An isoleucine on a helix of GrdX, a protein from Halanaerobium, lies against a phenylalanine, an alanine and a valine of the 77-residue minibinder examined here. All structures and outcomes below are computed rather than measured, so read every effect on binding as a prediction.

The GrdX target sequence is: MNNKVIVTNNPLIKKKYKDLKIIFVEDLSDVYKKCRDMVHKNWALISHPLAGSVKPAQNPYRSIVLVSGEKFDYYSLETIENAIAKLAQFSHNHKKREYSNKIKKDYQVIDLTLIDSALKN

The starting binder sequence is: SLFAELFSRLSEEQQKDFLKENGKDFKEQFKLFDEAVKRLVKAGFIPNTPETLSAVYGEFFQSFLFALIQLVKEILN

The predicted pose of the binder on its target:
Amino acid sequence: MNNKVIVTNNPLIKKKYKDLKIIFVEDLSDVYKKCRDMVHKNWALISHPLAGSVKPAQNPYRSIVLVSGEKFDYYSLETIENAIAKLAQFSHNHKKREYSNKIKKDYQVIDLTLIDSALKN
Amino acid sequence: SLFAELFSRLSEEQQKDFLKENGKDFKEQFKLFDEAVKRLVKAGFIPNTPETLSAVYGEFFQSFLFALIQLVKEILN
Repeated sequence: MNNKVIVTNNPLIKKKYKDLKIIFVEDLSDVYKKCRDMVHKNWALISHPLAGSVKPAQNPYRSIVLVSGEKFDYYSLETIENAIAKLAQFSHNHKKREYSNKIKKDYQVIDLTLIDSALKN
Repeated sequence: SLFAELFSRLSEEQQKDFLKENGKDFKEQFKLFDEAVKRLVKAGFIPNTPETLSAVYGEFFQSFLFALIQLVKEILN
């Protein structure tokens, strides 16, 4: 009954988790907005620590794992709305950064290791 | 803590196997995470401050702890 989906802008996730359903988006903000839409369709967040951590590392990559459910998960809604609000604060106060491919790769690896923990069986 | 409570319900053999397997996984995942963080700190993209580093490394530990809790729950089912 568990049907896991990963919403991500991280290309390493597509490469590693071929057997899972992947919703790929380009924009970091679209990762969170897509998750919010899915929570309204009774999906629940199962990668709890990732939703609140945007600001300290300013990582441009985020992967979020959801599982389908039969009931609306209010905890997931509160969590994703808090993450969206924090992202908006960072965008307002954040200096634009240019990332080389090497820097992008390191941020992608960080995101991948966080999601690997959430996907252990 | 929740993990400690759930873990204590495992048999001694289950506890040994769990720690052995997940200790190896932790070392492998943490090494990749730590190396990437250190490169980003050196390059000036992650501030080298106690507050930022605590948050960054804390995120890894919380993610791994959450996964361990789910695994213990599955074993107990």

That isoleucine is the target's Ile110. The binder's second helix runs past it, along the target helix from Ile103 to Ser117, while the binder's third helix also reaches neighboring target loops. Each variant is compared with the working design, the best one so far, which at first is the starting binder.

What does Phe33Thr do in the binder's second helix? Predicted affinity falls sharply. Phe33 rests against the target's Ile110 and Thr113, and with threonine the model finds no reliable way to place the binder. A short, partly polar side chain probably cannot cover this surface.

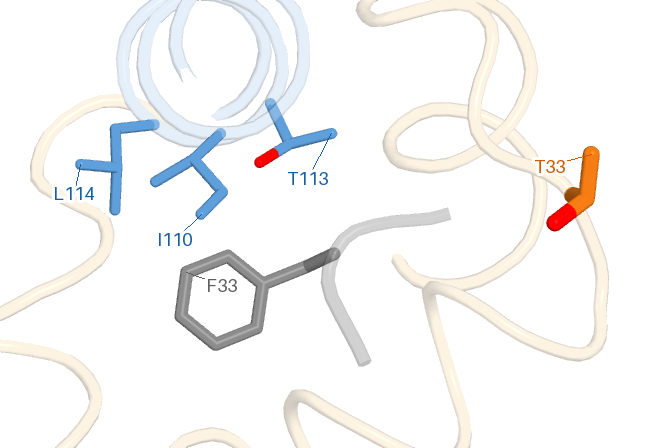
Phe33Thr is overlaid on the earlier pose near target Ile110, Thr113 and Leu114, with the old side chain gray, the new one orange and target residues blue. Here and below, any dashes link polar atoms that lie close in one sampled model; the text counts only contacts that most of the models share.

How does Ala36Phe fare, one turn along the same helix? It is a far poorer predicted binder. The alanine's methyl group sits among target Asp106, Val109 and Ile110, and the variant has no dependable bound arrangement. The helices likely approach too closely here to admit a ring.

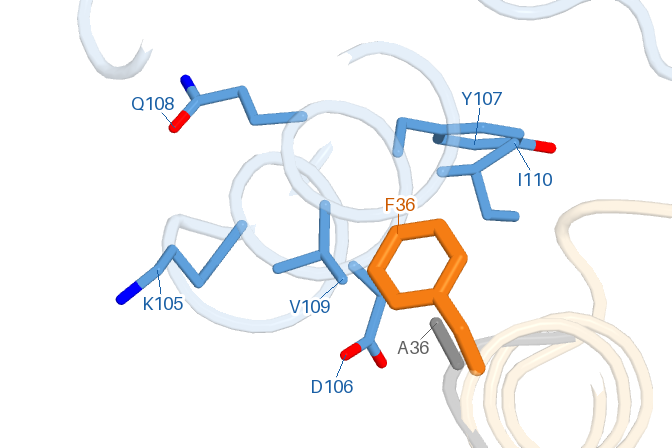
Ala36Phe is overlaid on the earlier pose beside target Lys105 through Ile110.

What follows from Phe33Lys? The mutation is predicted to diminish binding greatly. The packing against target Ile110 and Thr113 gives way to an uncertain placement of the whole binder. Lysine is longer than threonine, but burying its charge on this largely nonpolar patch is probably costly.

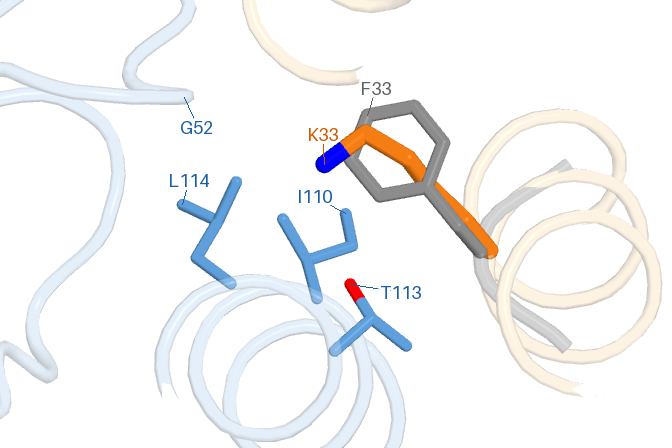
Phe33Lys appears with target Gly52, Ile110, Thr113 and Leu114.

And what about Ala36Trp? Predicted affinity decreases steeply. Where alanine fits against target Asp106, Val109 and Ile110, tryptophan yields no convincing complex. As with phenylalanine at this position, crowding is the likely cause.

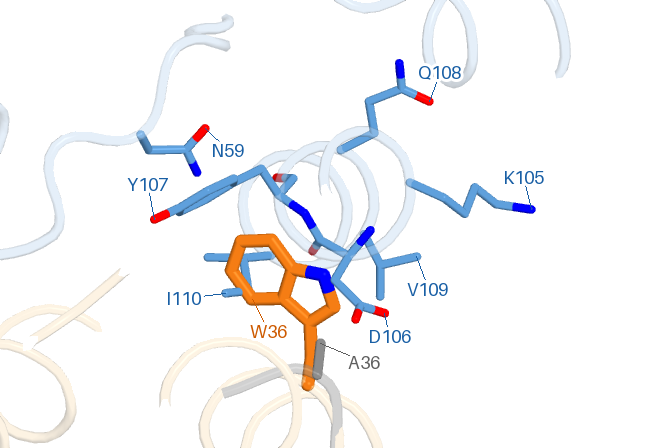
Ala36Trp is overlaid on the earlier pose near target Asn59 and Lys105 through Ile110.

What happens with Leu40Ser, farther along the second helix? This variant is a much poorer predicted binder. Leu40 nestles against target Ile103, Asp106 and Tyr107, whereas the serine variant cannot be positioned with confidence. Small, polar serine presumably gives up the hydrophobic contact that holds this end of the helix.

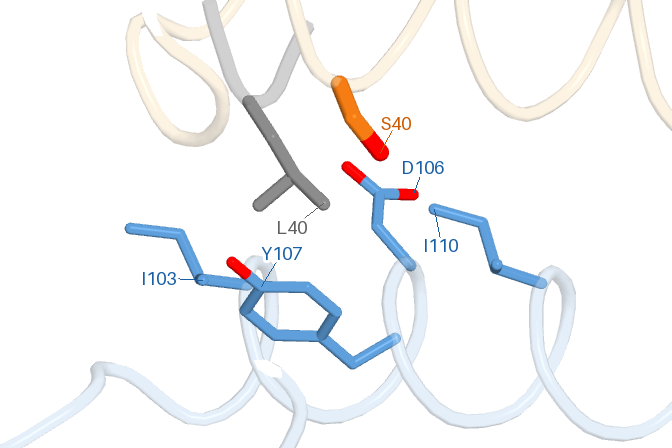
Leu40Ser is shown among target Ile103, Asp106, Tyr107 and Ile110.

How does a larger ring, Phe33Trp, compare? Predicted affinity falls, though less than with threonine or lysine, and the starting binder remains the working design. Tryptophan keeps the contacts with target Ile110 and Thr113 and adds Leu114, but the binder's Phe45 loses its packing and backbone hydrogen bond with target Tyr107. The extra bulk may shift the binder, so that a local gain carries a cost elsewhere.

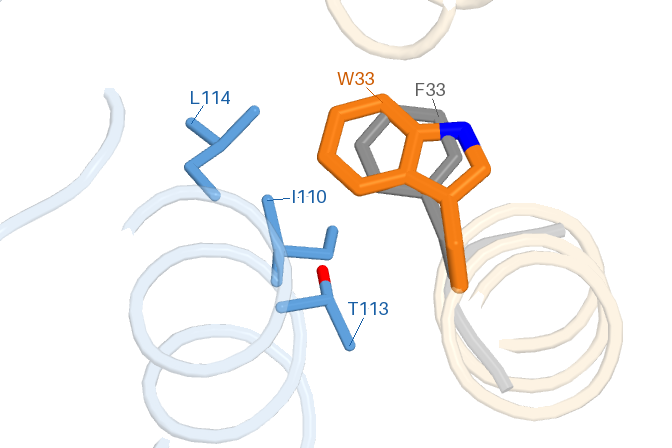
Phe33Trp is shown beside target Ile110, Thr113 and Leu114.

What does reversing a charge with Glu74Lys do in the third helix? It is predicted to boost binding, and this variant becomes the working design. Glutamate only grazes target Asn121, while lysine hydrogen-bonds to that residue's backbone, plausibly helping because it can donate a bond that glutamate cannot. Elsewhere, binder Gln29 gains contact with target Asp116 and binder Phe66 with target Ser47, although binder Phe45 lets go of target Tyr107. That same loss accompanies Phe33Trp, so it is unlikely to explain the tryptophan result alone.

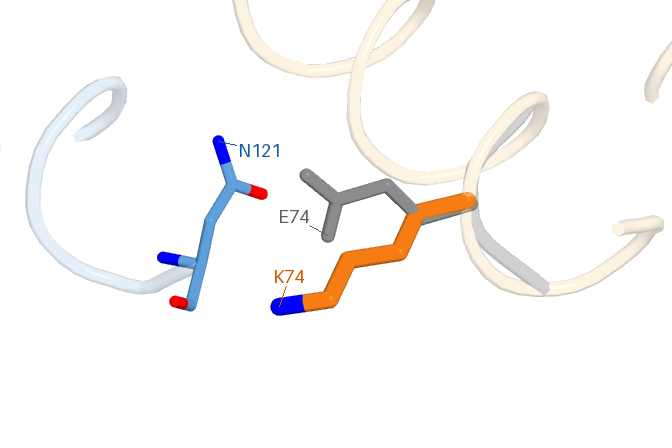
Glu74Lys is shown near target Asn121, with the earlier binder overlaid on the new pose.

Where does Gln29Thr, in the second helix, lead? Predicted affinity is about unchanged, so Gln29 stays. Threonine touches target Thr113 instead of Asp116. Binder Glu59 picks up target Leu50, while binder contacts with target Leu114, Pro56 and Val54 drop away. These shifts may roughly cancel.

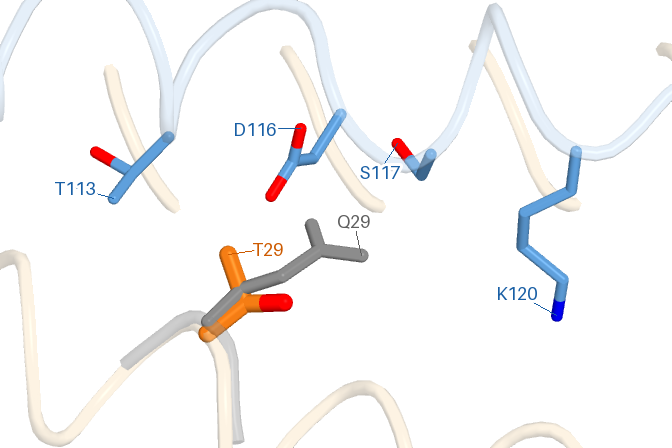
Gln29Thr appears with target Thr113, Asp116, Ser117 and Lys120.

What comes of adding a charge to the third helix with Ala55Glu? The variant is a comparable predicted binder and is not kept. Alanine lies against target Val54, whereas glutamate finds no lasting partner, and binder contacts with target Asp116, Pro56 and Gly52 also lapse. The contacts do not explain why these losses cost so little.

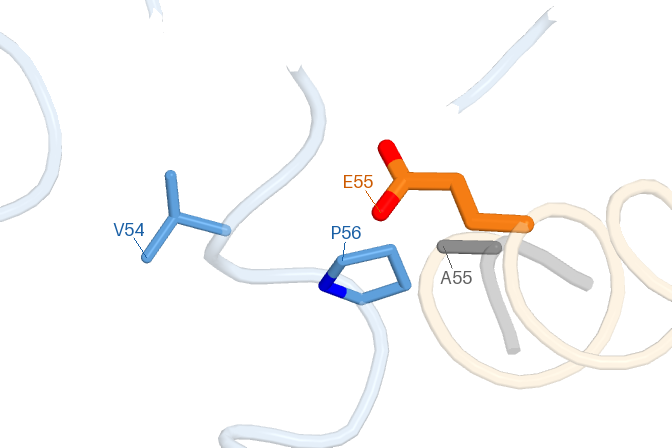
Ala55Glu is shown near target Val54 and Pro56.

How does a shorter amide, Gln29Asn, perform? Predicted binding holds about level, and glutamine is again retained. Asparagine keeps the packing against target Asp116 and adds a hydrogen bond to it, while binder Ala55 loses target Val54. A new hydrogen bond may bring little when both partners could bond to water instead.

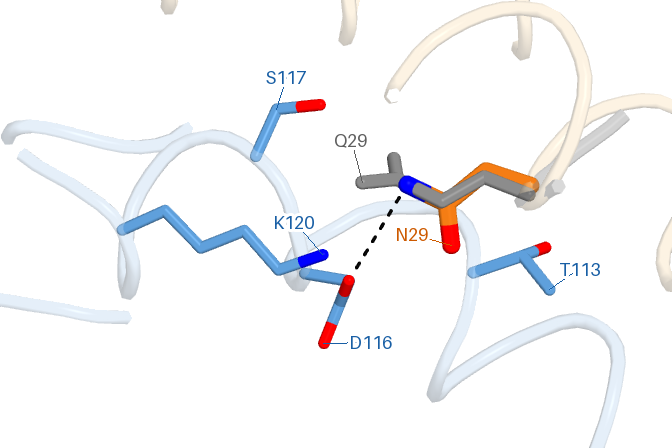
Gln29Asn is drawn with target Thr113, Asp116, Ser117 and Lys120.

What is the effect of Phe33Leu? Predicted affinity stays much the same, and Phe33 remains. In the current working design, phenylalanine touches target Ile110, Thr113 and Leu114. Leucine keeps Ile110 and Thr113, while binder contacts with target Pro56 and Val54 fade. Taken with threonine, lysine and tryptophan, this suggests that position 33 needs a fairly large hydrophobic side chain, not necessarily aromatic, with tryptophan beyond the best size.

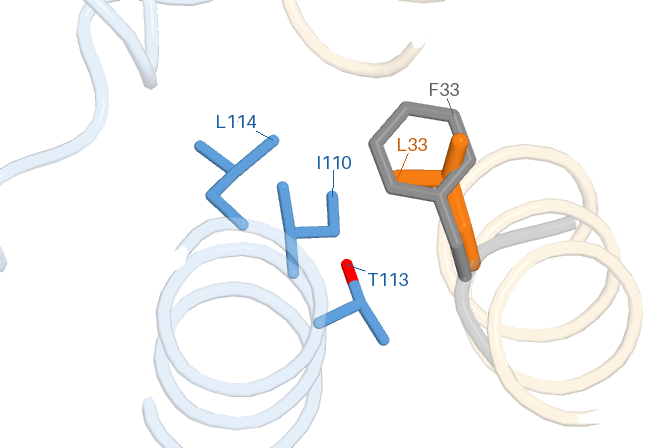
Phe33Leu is shown against target Ile110, Thr113 and Leu114.

What does Arg39Lys, an exchange of positive residues in the second helix, bring? It makes no clear difference to predicted binding, so arginine stays. Both side chains lie against target Asp106, but only arginine forms a salt bridge with it. Binder contacts with target Val54 and Gly52 also disappear. The bridge seems dispensable, perhaps because lysine still holds a positive charge nearby.

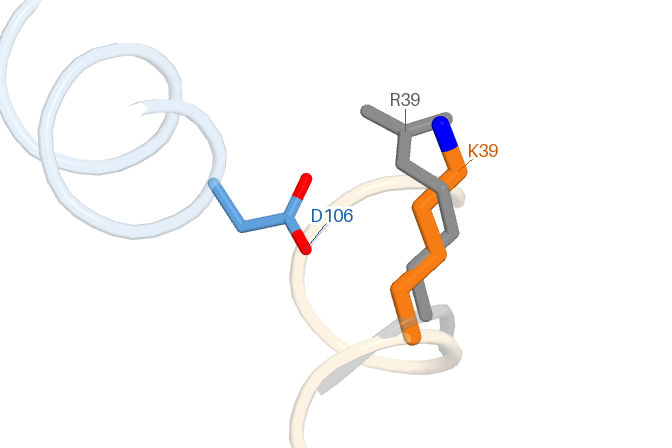
Arg39Lys is shown beside target Asp106.

How does Leu71Lys play out in the third helix? Predicted affinity rises, and the mutation joins Glu74Lys in the working design. Leucine by now only brushes target Asn121, whereas lysine hydrogen-bonds to the backbone of target Ser117 and Lys120. Backbone carbonyls near the end of a helix often lack partners, which may be why an amino group suits this spot. Meanwhile, binder Glu59 trades target Ala51 and Gly52 for Leu50.

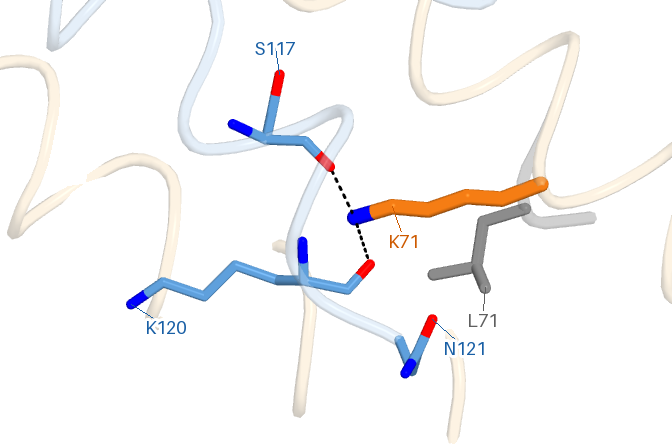
Leu71Lys appears with target Ser117, Lys120 and Asn121.

What about Ala67Ile, one turn earlier on that helix? The variant is a better predicted binder, and the mutation is carried forward. Alanine touches target Ser117 and Ala118; isoleucine keeps both and extends to Ser47 and Ile115, probably filling spare room between the target's helix and a neighboring loop. Hydrogen bonds also form from binder Gln29 to target Asp116 and from binder Lys71 to target Ser117, though binder Asp25 and Gln29 lose packing against target Lys120 and Ser117, respectively.

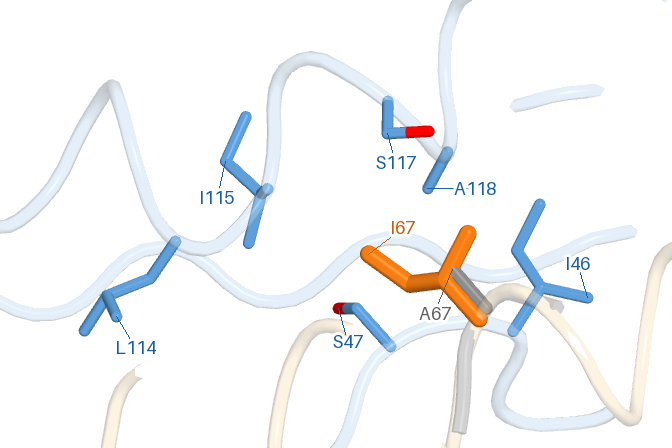
Ala67Ile is shown among target Ile46, Ser47, Leu114, Ile115, Ser117 and Ala118.

What does Pro47Phe do in the loop between the binder's second and third helices? Predicted affinity decreases, so proline stays. Pro47 rests on target Pro56, while phenylalanine makes no persistent contact. Farther off, binder Glu28 loses its salt bridge with target Lys120, and binder Gln29 moves from target Asp116 to Leu114. Proline's rigidity may help the loop hold the helices in register.

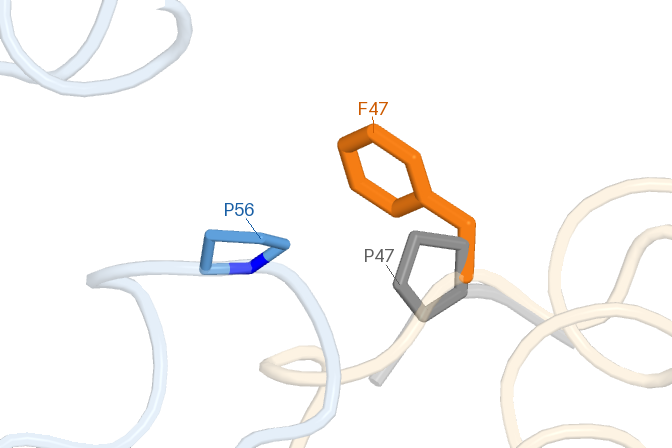
Pro47Phe is shown near target Pro56.

How does Ala43Gly fare, near the end of the second helix? Predicted affinity is essentially unchanged, and alanine is retained. It only skims target Ile103, and glycine has no stable contact, so there is probably little to lose here.

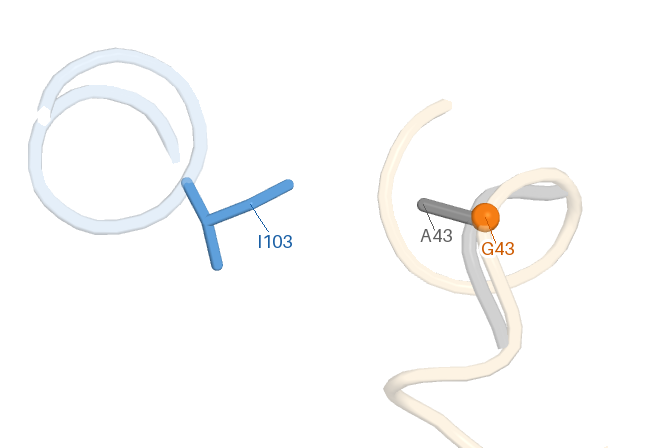
Ala43Gly is shown beside target Ile103.

The best design overall carries Ala67Ile + Leu71Lys + Glu74Lys. It is a far better predicted binder than the start, and its interface is modeled with confidence.

Its sequence is: SLFAELFSRLSEEQQKDFLKENGKDFKEQFKLFDEAVKRLVKAGFIPNTPETLSAVYGEFFQSFLFILIQKVKKILN

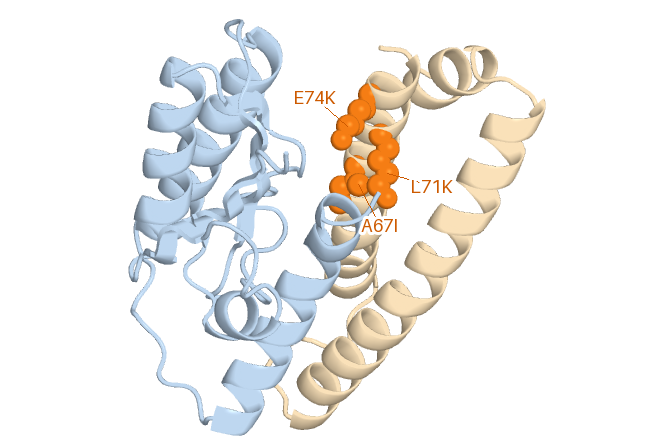
The whole final complex shows the target in pale blue and the binder in pale orange, with the side chains of Ala67Ile + Leu71Lys + Glu74Lys as orange spheres.

Against GrdX, the predictions favor a closely fitted hydrophobic face on the binder's second helix: phenylalanine or leucine at 33 over target Ile110 and Thr113, a small alanine at 36, and leucine at 40 against target Ile103 and Tyr107. On the binder's third helix, they favor isoleucine at 67, reaching toward target Ser47 and Ile115, and lysines at 71 and 74 near the target backbone from Ser117 to Asn121. Of those lysines, only Lys71 still shows hydrogen bonds to the target in the final model.

The predictions argue against threonine, lysine or tryptophan at binder position 33, large rings at 36, serine at 40, and phenylalanine in place of the loop's Pro47. They are largely indifferent to the changes tried at binder positions 29, 39, 43 and 55, so the priority they suggest is matching each hydrophobic side chain to its space, then offering hydrogen-bond donors where the target helix ends.